The binder covers a mixed surface on a DUF91 domain-containing protein from a marine sediment metagenome. Leucine, isoleucine and valine side chains from the target's helices offer nonpolar patches, while nearby strands and loops present lysines and arginines.

Target sequence: MPQEFTHLLPLERPIWARYLAATTEEFLSLVYDLHLGEGAPVDPALSTGTQAIIAAVSRKRVDVIGETASSIIIFEVKPRAGMGAMGQLLNYRALYLRERRPTKPLRMMVVCERVEPDVTRTYGQYGIEIALV

The starting design is an 81-residue helical minibinder: DEEREAGFRFLEEYLGVSLDDVYDYAEMDAEVYLEYIRGQIEFFRELAEAAPEPALRRFFRAVENAYREVEALAEEIRAAQ

The predicted pose of the binder on its target:
Amino acid sequence: MPQEFTHLLPLERPIWARYLAATTEEFLSLVYDLHLGEGAPVDPALSTGTQAIIAAVSRKRVDVIGETASSIIIFEVKPRAGMGAMGQLLNYRALYLRERRPTKPLRMMVVCERVEPDVTRTYGQYGIEIALV
Amino acid sequence: DEEREAGFRFLEEYLGVSLDDVYDYAEMDAEVYLEYIRGQIEFFRELAEAAPEPALRRFFRAVENAYREVEALAEEIRAAQ
Repeated sequence: MPQEFTHLLPLERPIWARYLAATTEEFLSLVYDLHLGEGAPVDPALSTGTQAIIAAVSRKRVDVIGETASSIIIFEVKPRAGMGAMGQLLNYRALYLRERRPTKPLRMMVVCERVEPDVTRTYGQYGIEIALV
Repeated sequence: DEEREAGFRFLEEYLGVSLDDVYDYAEMDAEVYLEYIRGQIEFFRELAEAAPEPALRRFFRAVENAYREVEALAEEIRAAQ
């Protein structure tokens, strides 16, 4: 197991490895565990210090960012692509656009072993690509 | 209760651990998934023990307890296999 995969869940790592072995994308870079956003909303009654620590440890974490010559791809890796991964990808895209201001087109992709019934059309409506591996 | 809900909300929204996903991961390999979950339990247990103030300790305990519930569910799935 390459060490750069270590912050994917153990069972996501083989899924990602299969994607990399099969993909025709030519990556200039792969960034794992990119932190985005301000962190979890916290109870305002907690001390400011506690709020800051919780926020710092809970910033949103993107599985993989891949840059190609023509695009930047936000990846989510799951055994099954469902509504959860869709929500994560849409949220990550919004945060990435605001924080990084990329000059290349931003793409979203779920890498998965199977797709939950009835979500494929919605993925298409939001422009989320599916890589079945 | 409120602490339990907060712990699960944190797991689902910020640590990427969803109760809905537990079945998928446990079906792939329950022993590997349990090893990961137990590591998370120990990690948050240690953070709670080291927390400098009670509110932060309670937060880390809530997360630890949420992972313990995930562990229990994954064990049930393994036992049913």

All structures and outcomes here are computed from models of the interface, and none is measured. Every replacement is made in the binder, and each variant is compared with the working design, the best so far.

## Variant 1: Tyr25 and Tyr33

With the starting design as the baseline, changing tyrosine 25 to asparagine and tyrosine 33 to phenylalanine keeps predicted affinity about level. Asn25 gives up broad ring packing and a hydrogen bond to target Glu12, but bonds to the backbone of target Leu11. Phe33 moves from that leucine to target Pro10 as the pose shifts. Gains and losses seem to cancel, and the starting design stays.

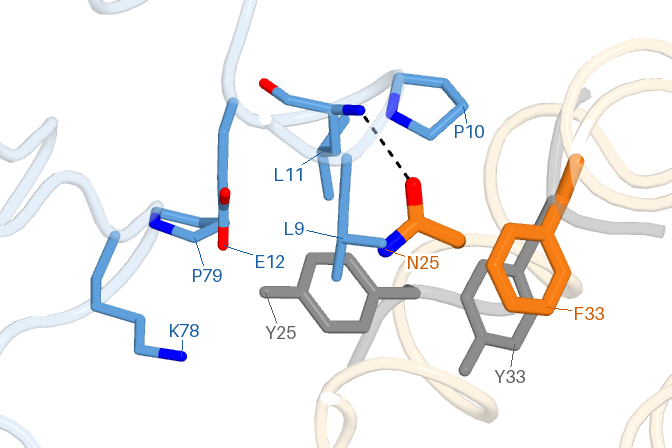
Tyr25 to Asn and Tyr33 to Phe near target Pro10, Leu11 and Glu12, with old side chains gray, new ones orange and target residues blue. Throughout, dashed lines are the polar contacts of just the one model drawn; the discussion ignores those that don't recur across predictions.

## Variant 2: Glu13 and Asp24

Changing glutamate 13 to aspartate and aspartate 24 to proline gives a looser predicted binder, with no reliable pose. Glu13 only grazes the target, whereas Asp24 forms salt bridges with target Arg80 and Arg114. Proline removes that charge and can disrupt a helix, making it the likelier cause.

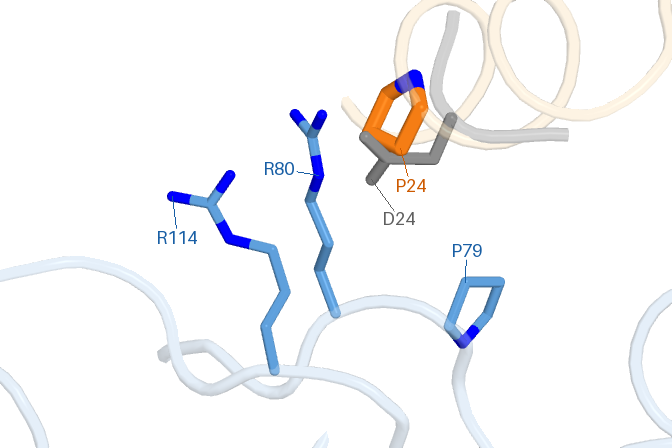
Asp24 to Pro beside target Pro79, Arg80 and Arg114.

## Variant 3: Asp21, Asp29 and Glu53

Replacing aspartate 21 with asparagine, aspartate 29 with glutamate and glutamate 53 with glutamine is predicted to harm binding, and placement becomes uncertain. Asp29 is peripheral. Neutral amides, however, cannot keep Asp21's salt bridge with target Lys78 and may weaken Glu53's hydrogen bonds to target Ser47 and Thr50.

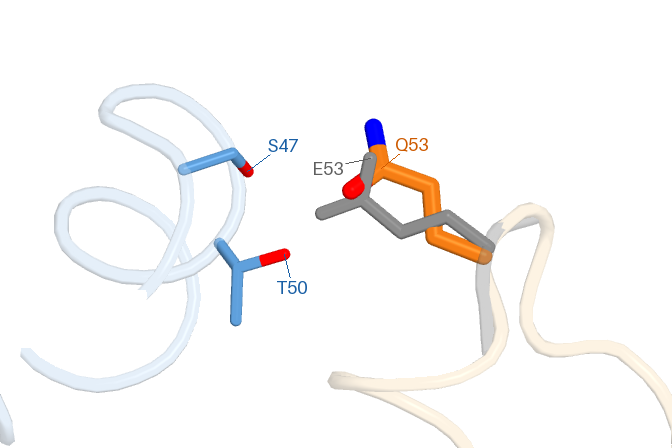
Glu53 to Gln, overlaid on the earlier pose, with target Ser47 and Thr50.

## Variant 4: Tyr14 and Leu15

With tyrosine 14 changed to glutamate and leucine 15 to arginine, modelled binding improves. Tyr14's packing on target Gly39, Ala40, Ser58 and Lys60 gives way to Glu14's hydrogen bonds with target His35 and, through backbone, Arg61. Arg15 makes only glancing contact, but binder Glu13 gains a salt bridge with target Lys60. This polar network may explain the gain, and both replacements enter the working design.

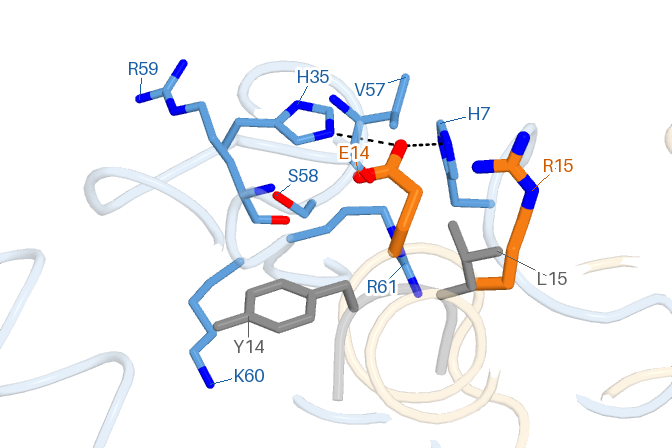
Tyr14 to Glu and Leu15 to Arg near target His35, Lys60 and Arg61.

## Variant 5: Glu14 and Met28

Against this new baseline, changing glutamate 14 to glutamine and methionine 28 to tyrosine sharply lowers predicted affinity, leaving no dependable pose. Glutamine may pair less well with target His35, or a rigid ring may not fit where flexible Met28 lies against target Leu11 and Pro79.

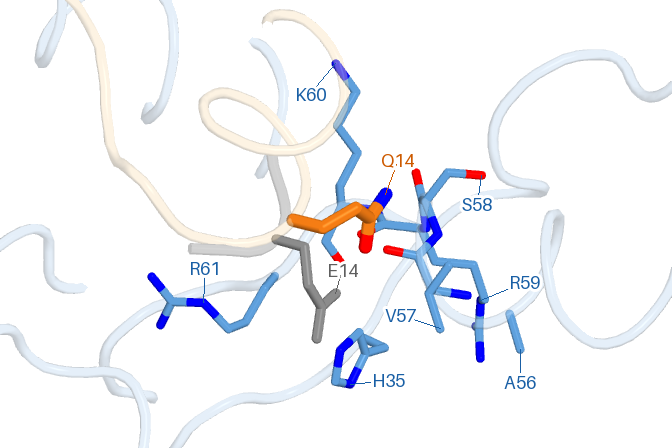
Glu14 to Gln, overlaid on the earlier pose, near target His35 and Arg61.

## Variant 6: Glu13 and Arg15

Changing glutamate 13 to glutamine and arginine 15 to valine yields a weaker binder in the model. Gln13 has a backbone hydrogen bond with target Lys60 but no salt bridge, and Val15 makes no lasting contact. Binder Glu14 also loses target His35 and Arg61, suggesting that these neighbors depend on one another.

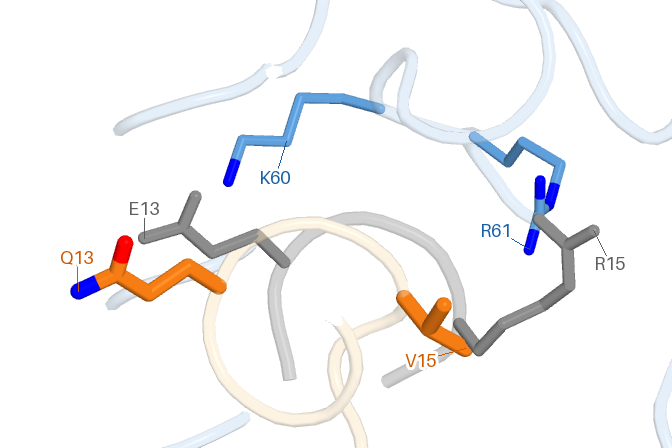
Glu13 to Gln and Arg15 to Val by target Lys60 and Arg61, with the old binder overlaid on the new pose.

## Variant 7: Glu14 and Tyr25

Replacing glutamate 14 with leucine and tyrosine 25 with lysine is expected to hurt binding, and no convincing pose emerges. Leucine's side chain cannot hydrogen-bond to target His35. Losing the Tyr25 ring was tolerated in variant 1, but lysine also brings positive charge near target Lys78, so either change could be responsible.

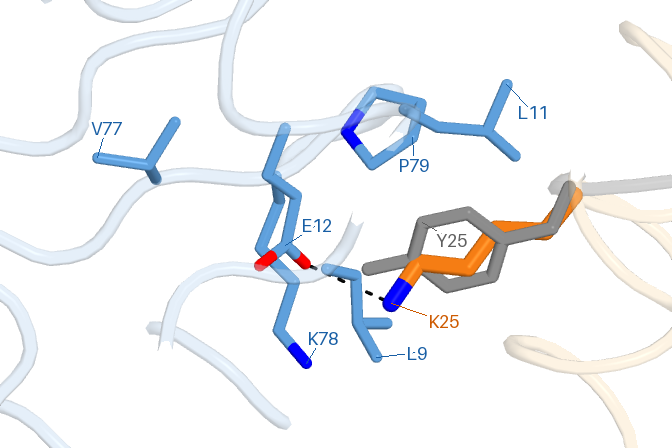
Tyr25 to Lys among target Leu11, Glu12, Lys78 and Pro79.

## Variant 8: Glu13, Arg15 and Asp24

When glutamate 13 becomes tyrosine, arginine 15 lysine and aspartate 24 glycine, computed binding worsens. Tyr13 trades a salt bridge for packing along target Ser58 to Lys60, Lys15 remains peripheral, and Gly24 forfeits both arginine salt bridges. Binder Glu27 picks up target Arg80, apparently without making up the loss.

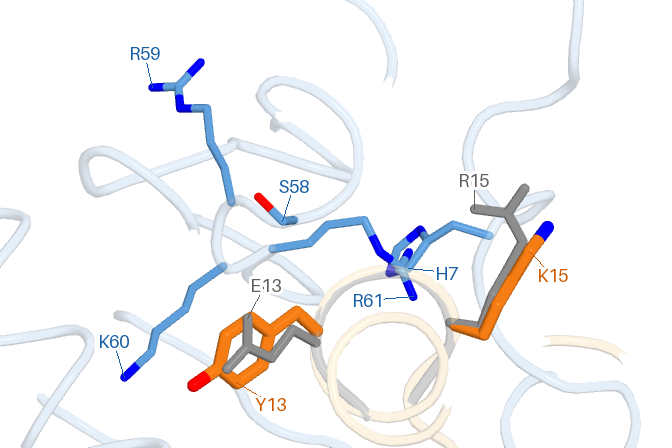
Glu13 to Tyr and Arg15 to Lys near target Ser58, Arg59, Lys60 and Arg61.

## Variant 9: Phe10, Tyr33 and Tyr36

Changing phenylalanine 10 to alanine, tyrosine 33 to lysine and tyrosine 36 to aspartate drops predicted affinity far below baseline, with no trustworthy pose. Three rings that cover target Val57, Leu11, Leu9 and Pro10 vanish together. Small or charged side chains are probably poor substitutes on such nonpolar surfaces.

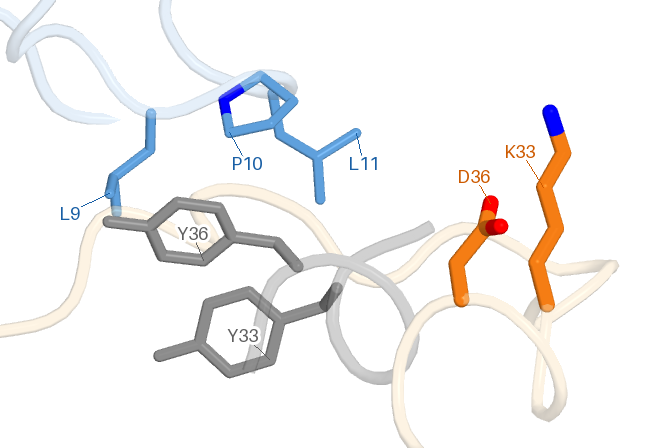
Tyr36 to Asp and Tyr33 to Lys, overlaid on the earlier pose, with target Leu9, Pro10 and Leu11.

## Variant 10: Asp24 and Ala55

Changing aspartate 24 to glutamine and alanine 55 to leucine produces a much looser predicted binder whose position is unresolved. Glutamine cannot form salt bridges with the target's arginine pair, and leucine may crowd the spot where Ala55 meets target Leu46.

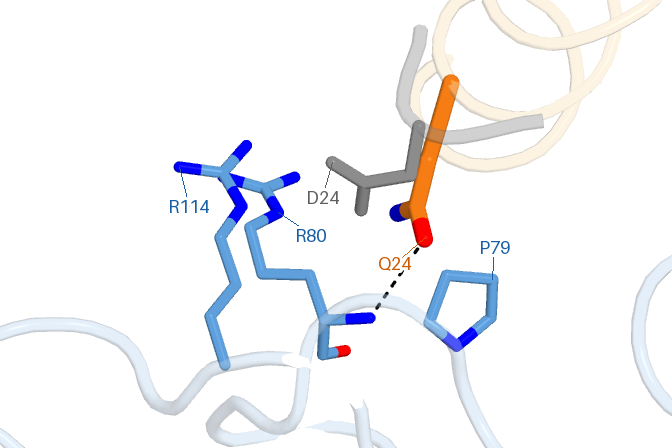
Asp24 to Gln beside target Pro79, Arg80 and Arg114.

## Variant 11: Arg9 and Glu14

Replacing arginine 9 with tryptophan and glutamate 14 with leucine is predicted to be detrimental, without a clear pose. Tryptophan adds bulk where Arg9 rests on target Ala40, while leucine again removes the side-chain bond to target His35. Both Leu14 variants fall behind, though neither isolates it.

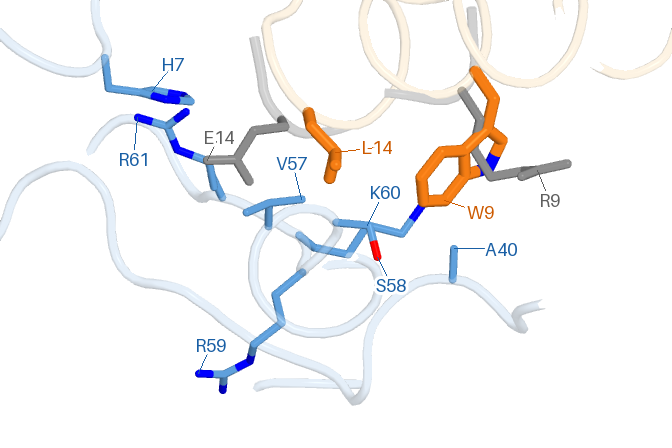
Glu14 to Leu and Arg9 to Trp near target Ala40, Lys60 and Arg61.

## Variant 12: Gly16 and Glu53

With glycine 16 changed to alanine and glutamate 53 to threonine, modelled binding worsens greatly and the pose is in doubt. Gly16 only brushes the target, but its loop may need glycine's flexibility. Threonine may be too short to reach Glu53's partners on the target, Ser47 and Thr50.

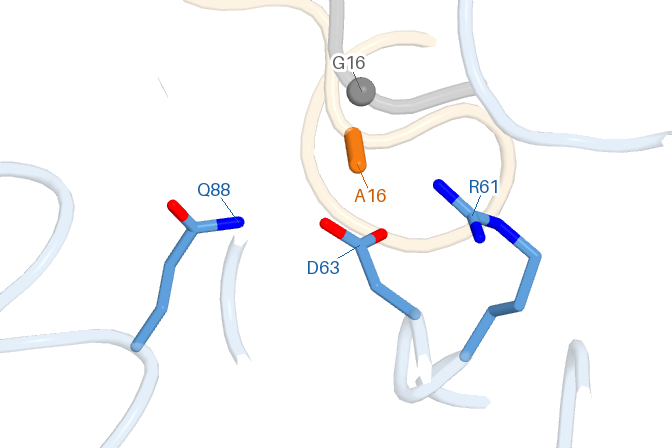
Gly16 to Ala, overlaid on the earlier pose, near target Arg61, Asp63 and Gln88.

## Variant 13: Glu14 and Leu56

Changing glutamate 14 to tyrosine and leucine 56 to alanine raises predicted affinity far above the working design's. The restored Tyr14 exchanges Glu14's hydrogen bonds for its original packing, and Ala56 loses contact with target Ile53. The pose shifts: binder Phe10 gains target Ser58, and Arg15 hydrogen-bonds to the backbone of target Val57.

Both replacements carry forward. Since only Arg15 and Ala56 now differ from the start, the ring's return cannot be the whole explanation. A replacement's value seems to depend on its surroundings.

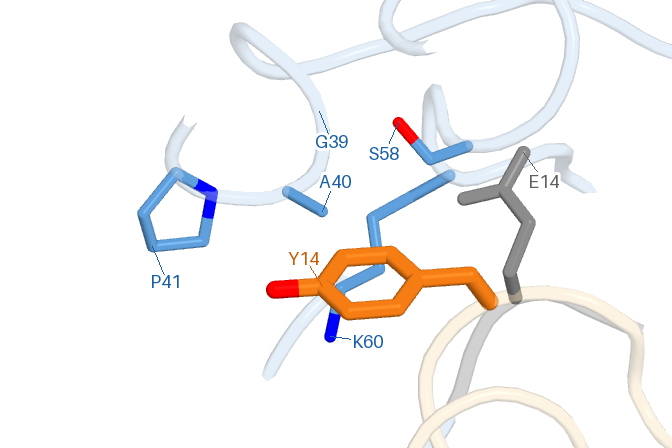
Glu14 to Tyr with target Gly39, Ala40, Ser58 and Lys60, the old binder overlaid on the new pose.

## Variant 14: Asp24 and Glu53

Changing aspartate 24 to glutamate and glutamate 53 to lysine makes a far weaker binder in the model, with no settled pose. Glu24 keeps its charge, but its extra length may misalign it with the target's arginines. Lys53 cannot accept the hydrogen bonds that glutamate receives from target Ser47 and Thr50.

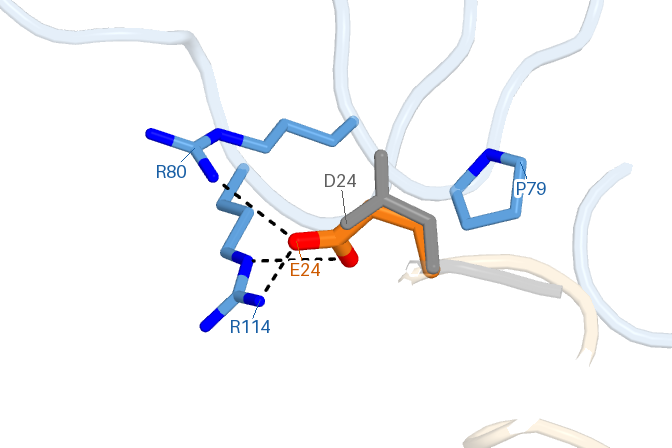
Asp24 to Glu beside target Pro79, Arg80 and Arg114.

## Variant 15: Asp20, Tyr36 and Phe59

Replacing aspartate 20 with glutamate, tyrosine 36 with histidine and phenylalanine 59 with leucine is predicted to benefit binding. Where Asp20 only grazes target Arg80, the longer Glu20 forms a salt bridge, despite nearby target Glu116. His36 lets go of target Leu9 and Pro10, while Leu59 still rests on target Ile54. The salt bridge is a plausible source of the gain, and all three replacements are kept.

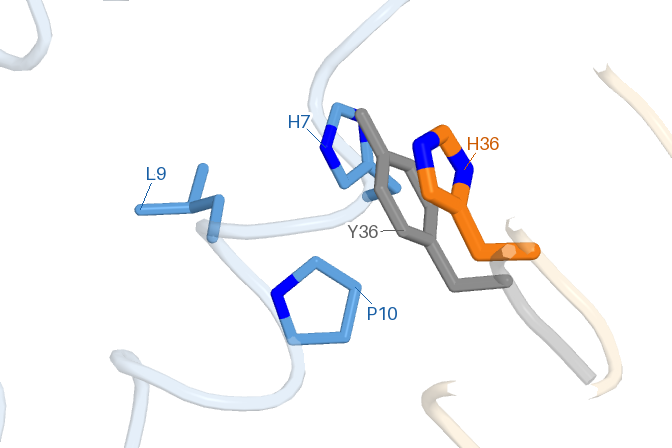
Tyr36 to His near target His7, Leu9 and Pro10.

## Variant 16: Arg15 and Phe60

When arginine 15 becomes tyrosine and phenylalanine 60 becomes valine, computed binding worsens markedly, and no firm pose remains. Tyrosine may not reproduce Arg15's bond to the backbone of target Val57, and valine offers less surface than Phe60 for covering target Ile53 and Ile54.

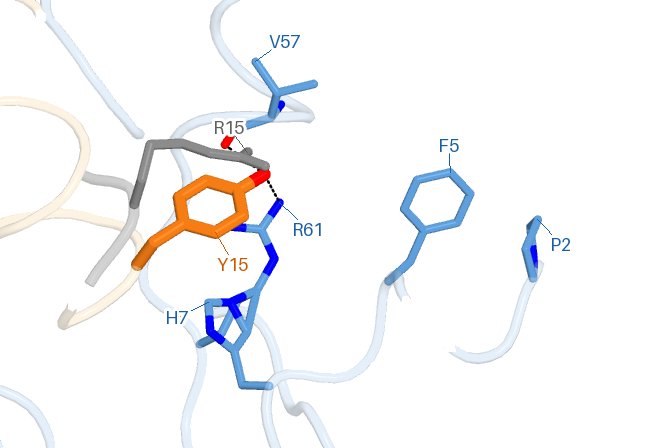
Arg15 to Tyr near target His7, Val57 and Arg61.

## What the target wants

The best design is variant 15, with a confidently modelled interface and far better predicted binding than the start. It carries Arg15, Glu20, His36, Ala56 and Leu59: DEEREAGFRFLEEYRGVSLEDVYDYAEMDAEVYLEHIRGQIEFFRELAEAAPEPAARRLFRAVENAYREVEALAEEIRAAQ

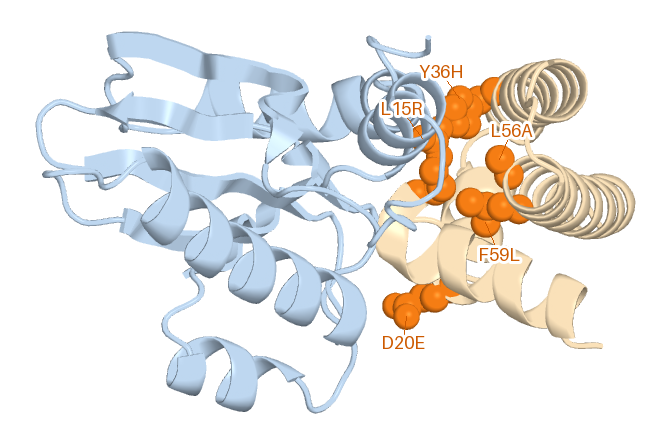
The final complex, target pale blue and binder pale orange, with side chains that differ from the start as orange spheres.

The predictions favor acidic binder residues facing the target's basic patch: Glu20 at Arg80, Asp21 at Lys78, and Asp24 at Arg80 and Arg114. They also favor binder Glu53 at target Ser47 and Thr50, and binder Arg15 at the backbone of target Val57.

Elsewhere they favor nonpolar cover. Binder Phe10 and Tyr14 lie around target Val57 and Ser58, binder Tyr25, Met28 and Tyr33 on target Leu11, and binder Leu59 and Phe60 on target Ile54. Positions 36, 56 and 59 accept smaller side chains.

Because replacements came in groups, individual roles remain inferences. Still, the predictions argue against stripping several rings at once, and against replacing Asp24 or Glu53, since every variant altering either falls behind.